# Fitting a nanobody to a plasmid stabilization protein

This site on the target, a plasmid stabilization protein, poses a mixed chemical problem. A strand offers backbone hydrogen bonds, while nearby helices set hydrophobic side chains among charged ones. A binder has to cover the greasy surface without leaving buried polar groups unpaired.

Target sequence: MKIRYSKTALKFLNKLDKKSVSRIVSGIEGLTQKPPVGDIKVMQGLQDGTMRLRVGGWRVIYRYTEENKLEVLLVLEIGNRGDIYK

Starting nanobody: QVQLVESGGGMVQPGGSLRLSCAASGFTFSDYWMSWVRRAPGKGPEWVSVILFSEISMSYADSVEGRFTISRDNAKNTLYLQMNSLKPEDTALYYCARNKGYSGFIDFDYWGQGTQVTVSS

Modelled complex:
Amino acid sequence: MKIRYSKTALKFLNKLDKKSVSRIVSGIEGLTQKPPVGDIKVMQGLQDGTMRLRVGGWRVIYRYTEENKLEVLLVLEIGNRGDIYK
Amino acid sequence: QVQLVESGGGMVQPGGSLRLSCAASGFTFSDYWMSWVRRAPGKGPEWVSVILFSEISMSYADSVEGRFTISRDNAKNTLYLQMNSLKPEDTALYYCARNKGYSGFIDFDYWGQGTQVTVSS
Repeated sequence: MKIRYSKTALKFLNKLDKKSVSRIVSGIEGLTQKPPVGDIKVMQGLQDGTMRLRVGGWRVIYRYTEENKLEVLLVLEIGNRGDIYK
Repeated sequence: QVQLVESGGGMVQPGGSLRLSCAASGFTFSDYWMSWVRRAPGKGPEWVSVILFSEISMSYADSVEGRFTISRDNAKNTLYLQMNSLKPEDTALYYCARNKGYSGFIDFDYWGQGTQVTVSS
């Protein structure tokens, strides 16, 4: 399963130090396992299967999608835990 | 010293395909994010795609999403770009670039010489 990062997610990672980026990306890659590994919640009130992964003080907003009949993990947004939960 | 050598460019008709390669040496390839950047005639650099240090994590510019596929082979120290459904606006000099630190798509510390891609009838 491949992982695609949105430009918004990449812009957030650009602000972080190397250790934090490595930890977040490693946590996201755990979502490609079967079963997925991580502290995972479904986002309430969303209709498109959007999910949330917690990695330390960070939150990752993501969903699974399909490209050319292959499953793809789409990372929509990465941020501080408080900042993402509006 | 760090070396990045692109290959696989050429002339192709609209709708055609090309596969670019970048041979990397002089550094631990798997420790770095790698990007493709292109420069069309008379224009500044345009980021095309990035692949993180694994073979499964990547991102694309909107203009190439769904048509281009970035990949890497960490065992061969090689970066790839599969370009499908090519358009005249994809005509550019394509550079392999090493991302500086963990910057996503705008900070690069080493570049190759580039390989020319020309899309015309």

Every structure and outcome here comes from computation, with no assay behind it. Numbering is sequential along each chain, not by an antibody scheme.

At the start, binder CDR2 residues I56 and M58 pair with the backbone of target I3 and Y5, while binder S54 and S57 hydrogen-bond to target E29. Each mutant is built from the running best and compared with it.

## F to W at position 53 and F to E at position 105

Together, F to W at position 53 and F to E at position 105 are favored by the calculation, and both carry forward. In CDR2, F53 has no stable contact, whereas the larger indole reaches target V21, S22 and V25. In CDR3, F105 rests against target L10 and K11, while E105 only grazes target N14. The new helix contact plausibly drives the gain, but this mutant cannot separate the changes.

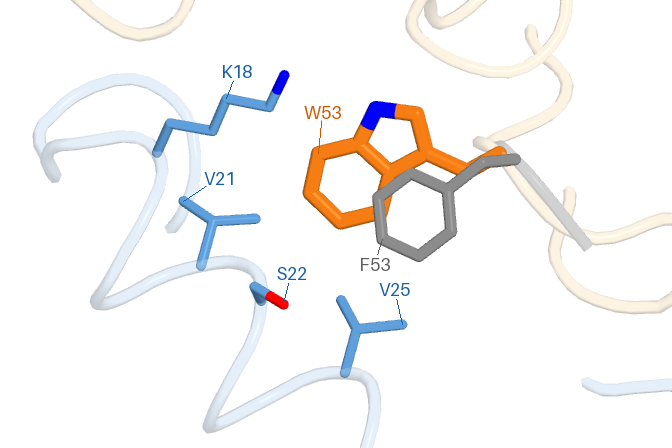
F to W at position 53, with the old side chain gray, the new one orange, and target K18, V21, S22 and V25 blue. The close-ups each come from a single predicted structure, whose polar contacts are dashed; the text goes by what most predictions agree on, which may be fewer bonds.

## I to Q at position 56

The calculation disfavors I to Q at position 56. Glutamine keeps the backbone bond and packing with target I3 but loses contact with target E29. Binder S57 also loses its bond to that glutamate, and binder L52 and W53 leave target V25, suggesting that CDR2 sits less snugly.

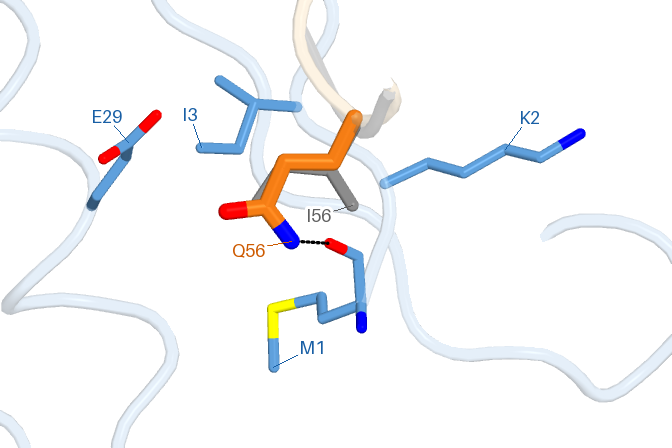
I to Q at position 56, near target I3 and E29.

## G to N at position 104

G to N at position 104 makes no appreciable difference and is not kept. This CDR3 residue trades a glancing contact with target N14 for equally faint ones with target K7 and L10. Some packing disappears elsewhere, without evident cost.

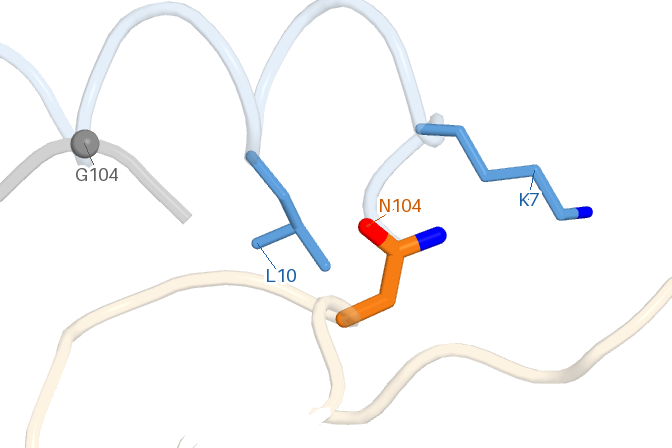
G to N at position 104, near target K7 and L10, with the old binder overlaid on the new pose.

## E to D at position 55

E to D at position 55 is favored and joins the running best. The CDR2 glutamate has no lasting partner, but aspartate makes a salt bridge and a backbone hydrogen bond with target K2. Since the charge is unchanged, the shorter side chain probably places its carboxylate better.

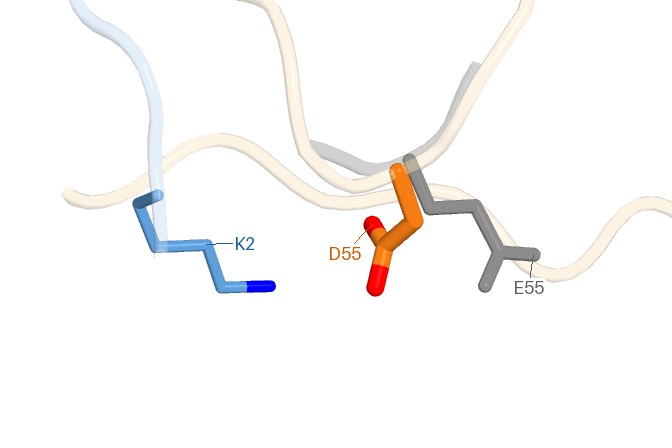
E to D at position 55, beside target K2.

## S to F at position 59

S to F at position 59 is disfavored by the calculation. Serine hydrogen-bonds to the backbone of target Y5, whereas phenylalanine lies against target S6, K7 and L10 without that bond. Binder D55 also loses its salt bridge. Added hydrophobic contact apparently fails to repay these polar losses.

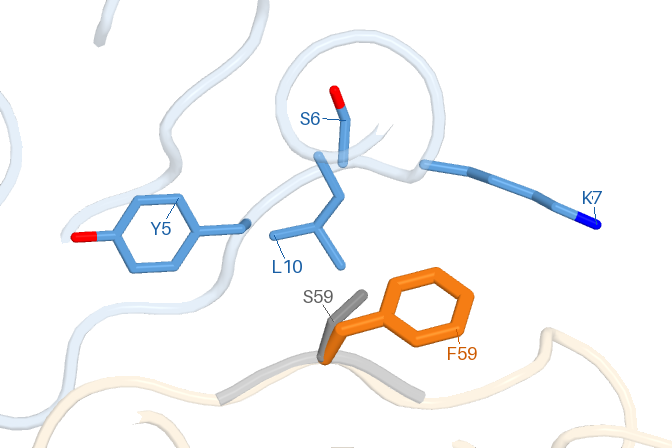
S to F at position 59, near target Y5, S6, K7 and L10.

## W to V at position 53

The calculation disfavors W to V at position 53. Valine loses the indole's contacts with target V21, S22 and V25, presumably for lack of reach. The binder's salt bridge from D55 and its bond from S57 to target E29 also go. This single change supports a role for tryptophan itself.

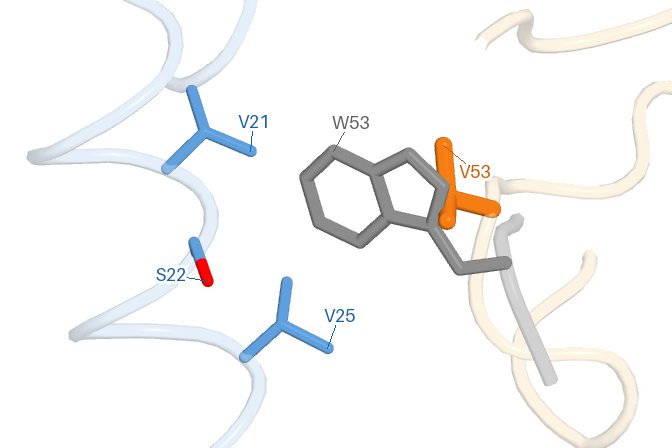
W to V at position 53, with target V21, S22 and V25.

## D to T at position 55

D to T at position 55 is strongly disfavored. Neutral threonine loses both the salt bridge and the hydrogen bond with target K2. The disturbance seems to spread, as binder W53 leaves target V25 and binder S57 releases target E29.

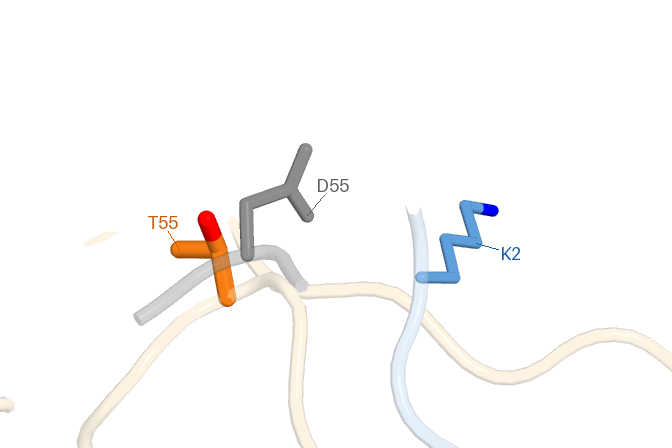
D to T at position 55, beside target K2.

## I to M at position 56

The mutant with I to M at position 56 is disfavored. Backbone pairing survives, but the side chain meets target T32 instead of I3 and E29, and binder S57 loses its bond to target E29. Hydrophobicity alone seems insufficient without isoleucine's branched shape.

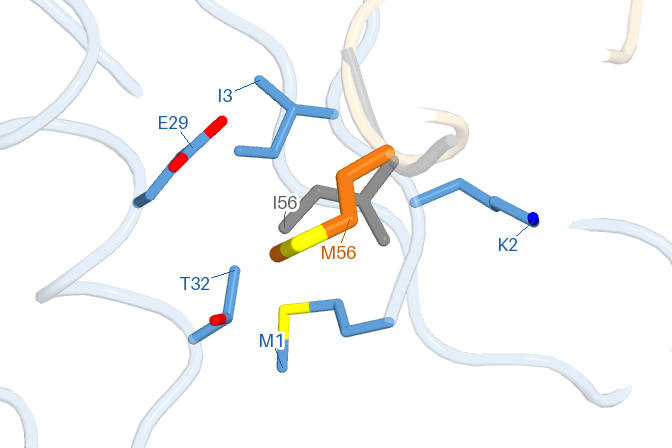
I to M at position 56, near target I3, E29 and T32.

## D to G at position 55

The calculation strongly disfavors D to G at position 55. Both interactions with target K2 vanish while the other contacts hold. That points to the lysine pairing itself, although glycine's flexibility may add to the cost.

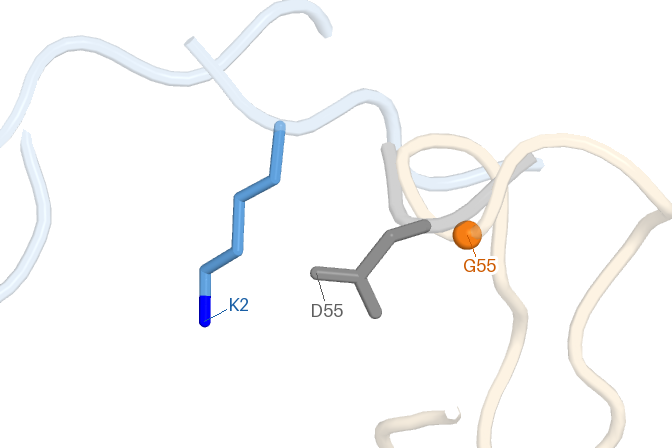
D to G at position 55, beside target K2.

## I to R at position 56

I to R at position 56 is heavily disfavored. Arginine keeps the backbone pairing and hydrogen-bonds to target T32, but gives up the packing against target I3 and E29. No salt bridge forms with that glutamate, which also loses its bond from binder S57. A nearby opposite charge appears to be no substitute for fit.

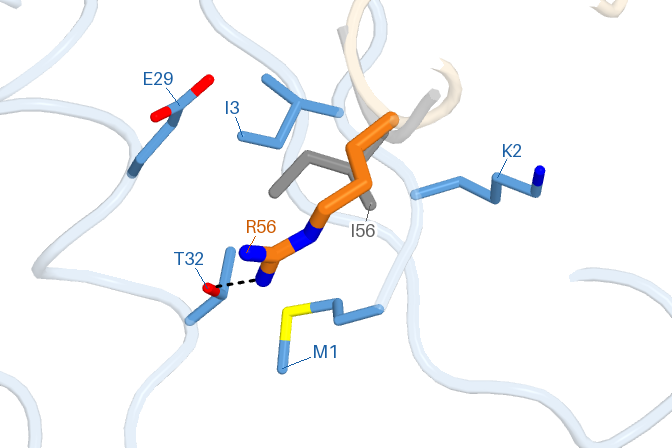
I to R at position 56, near target I3, E29 and T32.

## I to T at position 56

I to T at position 56 is disfavored by a wide margin. Threonine is branched like isoleucine but smaller and polar, and retains only the backbone bond to target I3. Binder S54 and S57 both release target E29, and S57 also releases target Y5. Isoleucine's bulk may hold this network in position.

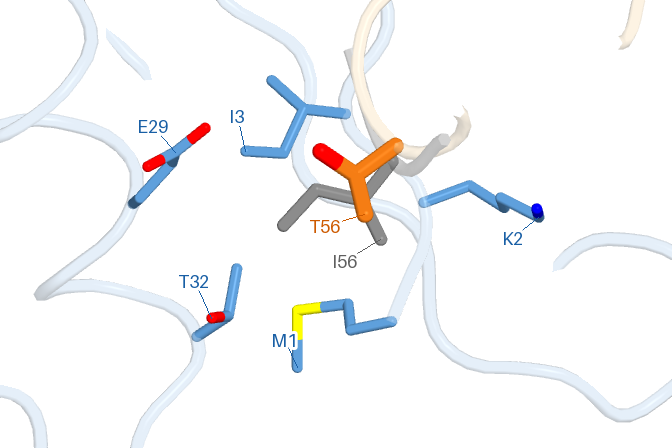
I to T at position 56, near target I3 and E29.

## S to A at position 103

The calculation is indifferent to S to A at position 103, so serine stays in CDR3. Alanine settles against target N14, which serine only brushes, while binder I56 loses its packing with target I3. The two effects may cancel.

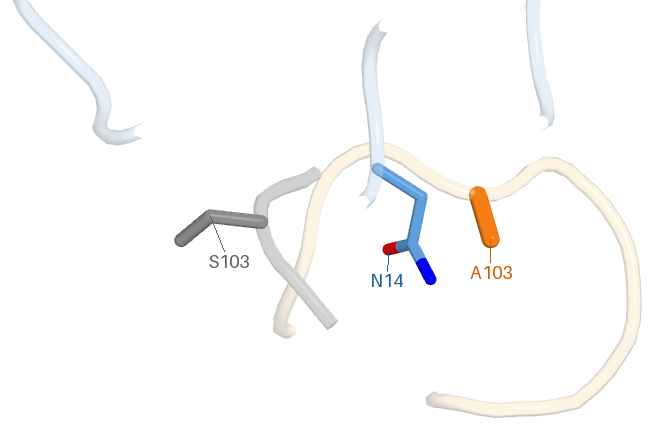
S to A at position 103, beside target N14, with the old binder overlaid on the new pose.

## W to Y at position 33

W to Y at position 33 is disfavored. This CDR1 tryptophan covers target L10 and V21, whereas tyrosine only skims target L13, V21 and V25. The smaller ring probably fills the hydrophobic patch less well, despite new CDR3 contacts with target N14.

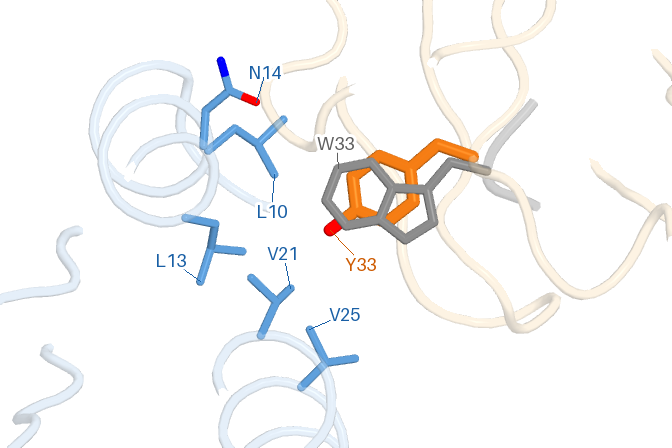
W to Y at position 33, near target L10, L13, V21 and V25.

## D to I at position 55

The calculation disfavors D to I at position 55. Isoleucine loses both links to target K2, and neighboring CDR2 contacts with target V25 and E29 also drop away. A new salt bridge from binder D31 to target K18 may help explain why the penalty is milder than for threonine or glycine.

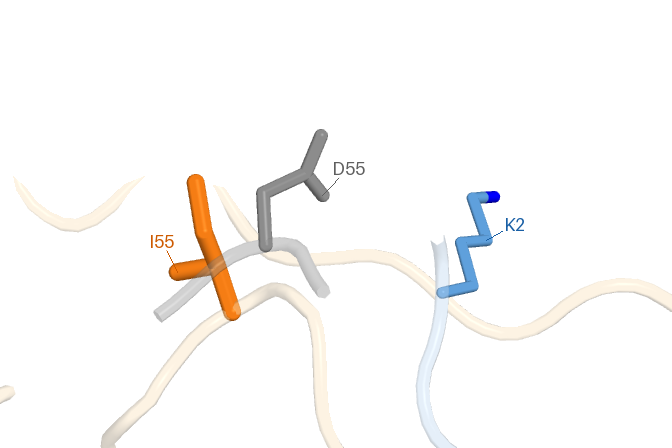
D to I at position 55, beside target K2.

## I to T at position 106

I to T at position 106 is favored by the calculation and becomes part of the running best. Neither residue at this CDR3 position contacts the target consistently. Binder S103 now rests against target N14, hinting at a loop adjustment, but the contacts do not clearly explain the gain.

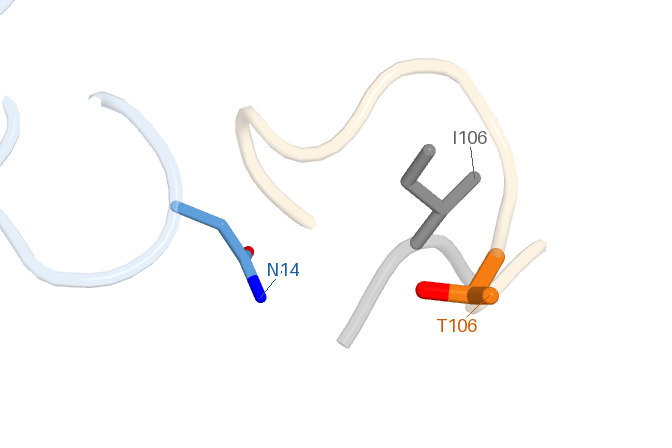
I to T at position 106, with target N14.

## S to L at position 57

S to L at position 57 is strongly disfavored. Serine hydrogen-bonds to target Y5 and E29, and leucine removes the hydroxyl while adding bulk. The mutant cannot be placed reliably on the target, so lost bonds and crowding remain inferences.

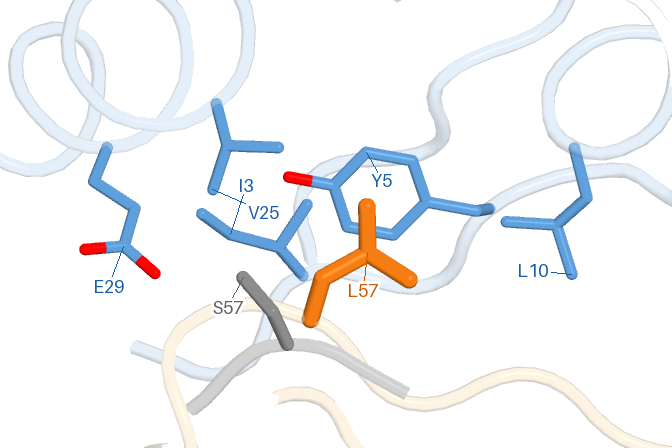
S to L at position 57, overlaid on the earlier design's pose near target Y5 and E29.

## I to Q at position 56, with D55 and T106 present

On the updated running best, I to Q at position 56 is again disfavored. Glutamine adds hydrogen bonds to target T32 and the backbone of target M1, but leaves target E29. Binder S57 loses its bonds to target Y5 and E29, which seem to matter more than those gained.

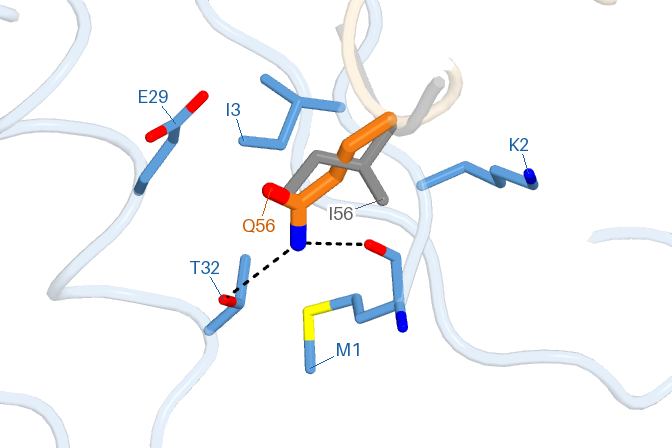
I to Q at position 56, near target M1, E29 and T32.

## E to R at position 105

The calculation strongly disfavors E to R at position 105. Glutamate only brushes target K7, while arginine lies against it and brings two positive charges together. Repulsion is the likely cause.

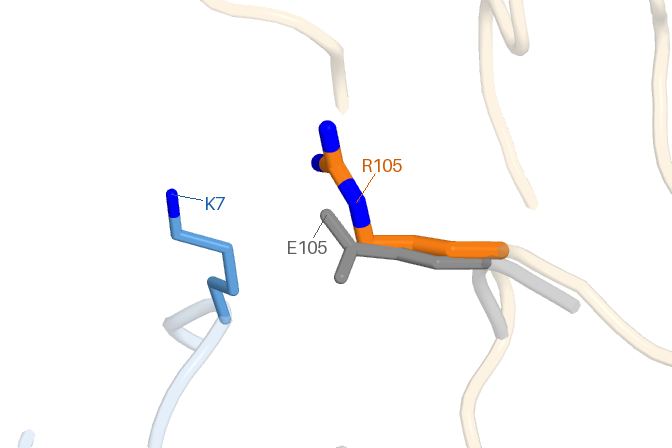
E to R at position 105, beside target K7.

## The final design

The overall best carries W53, D55, E105 and T106. The calculation strongly favors it over the start, and its interface is predicted with confidence.

Final sequence: QVQLVESGGGMVQPGGSLRLSCAASGFTFSDYWMSWVRRAPGKGPEWVSVILWSDISMSYADSVEGRFTISRDNAKNTLYLQMNSLKPEDTALYYCARNKGYSGETDFDYWGQGTQVTVSS

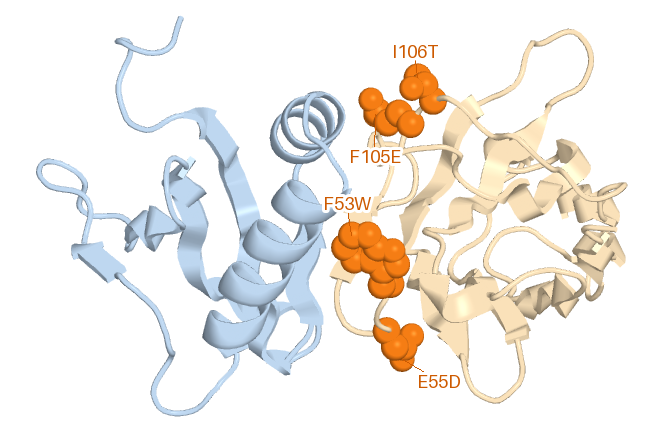
The final complex, with the target pale blue, the binder pale orange and the changed side chains as orange spheres.

## What this target wants

The predictions favor an interface centered on CDR2, with binder positions 56 and 58 paired to the target strand. Isoleucine at 56 outperforms every replacement tried, each of which loses the bond from binder S57 to target E29. Serines at 54, 57 and 59 supply hydrogen bonds, and bulky hydrophobic replacements at 57 and 59 are disfavored.

Around this core, the predictions favor a short acid at binder position 55 for target K2, and tryptophans at 33 and 53 for the hydrophobic helical surface. Threonine is preferred to isoleucine at 106, for unclear reasons. The changes to avoid are those that shrink the tryptophans, remove the acid at 55, trade the central serine bonds for peripheral contacts, or place a positive charge at 105 beside target K7.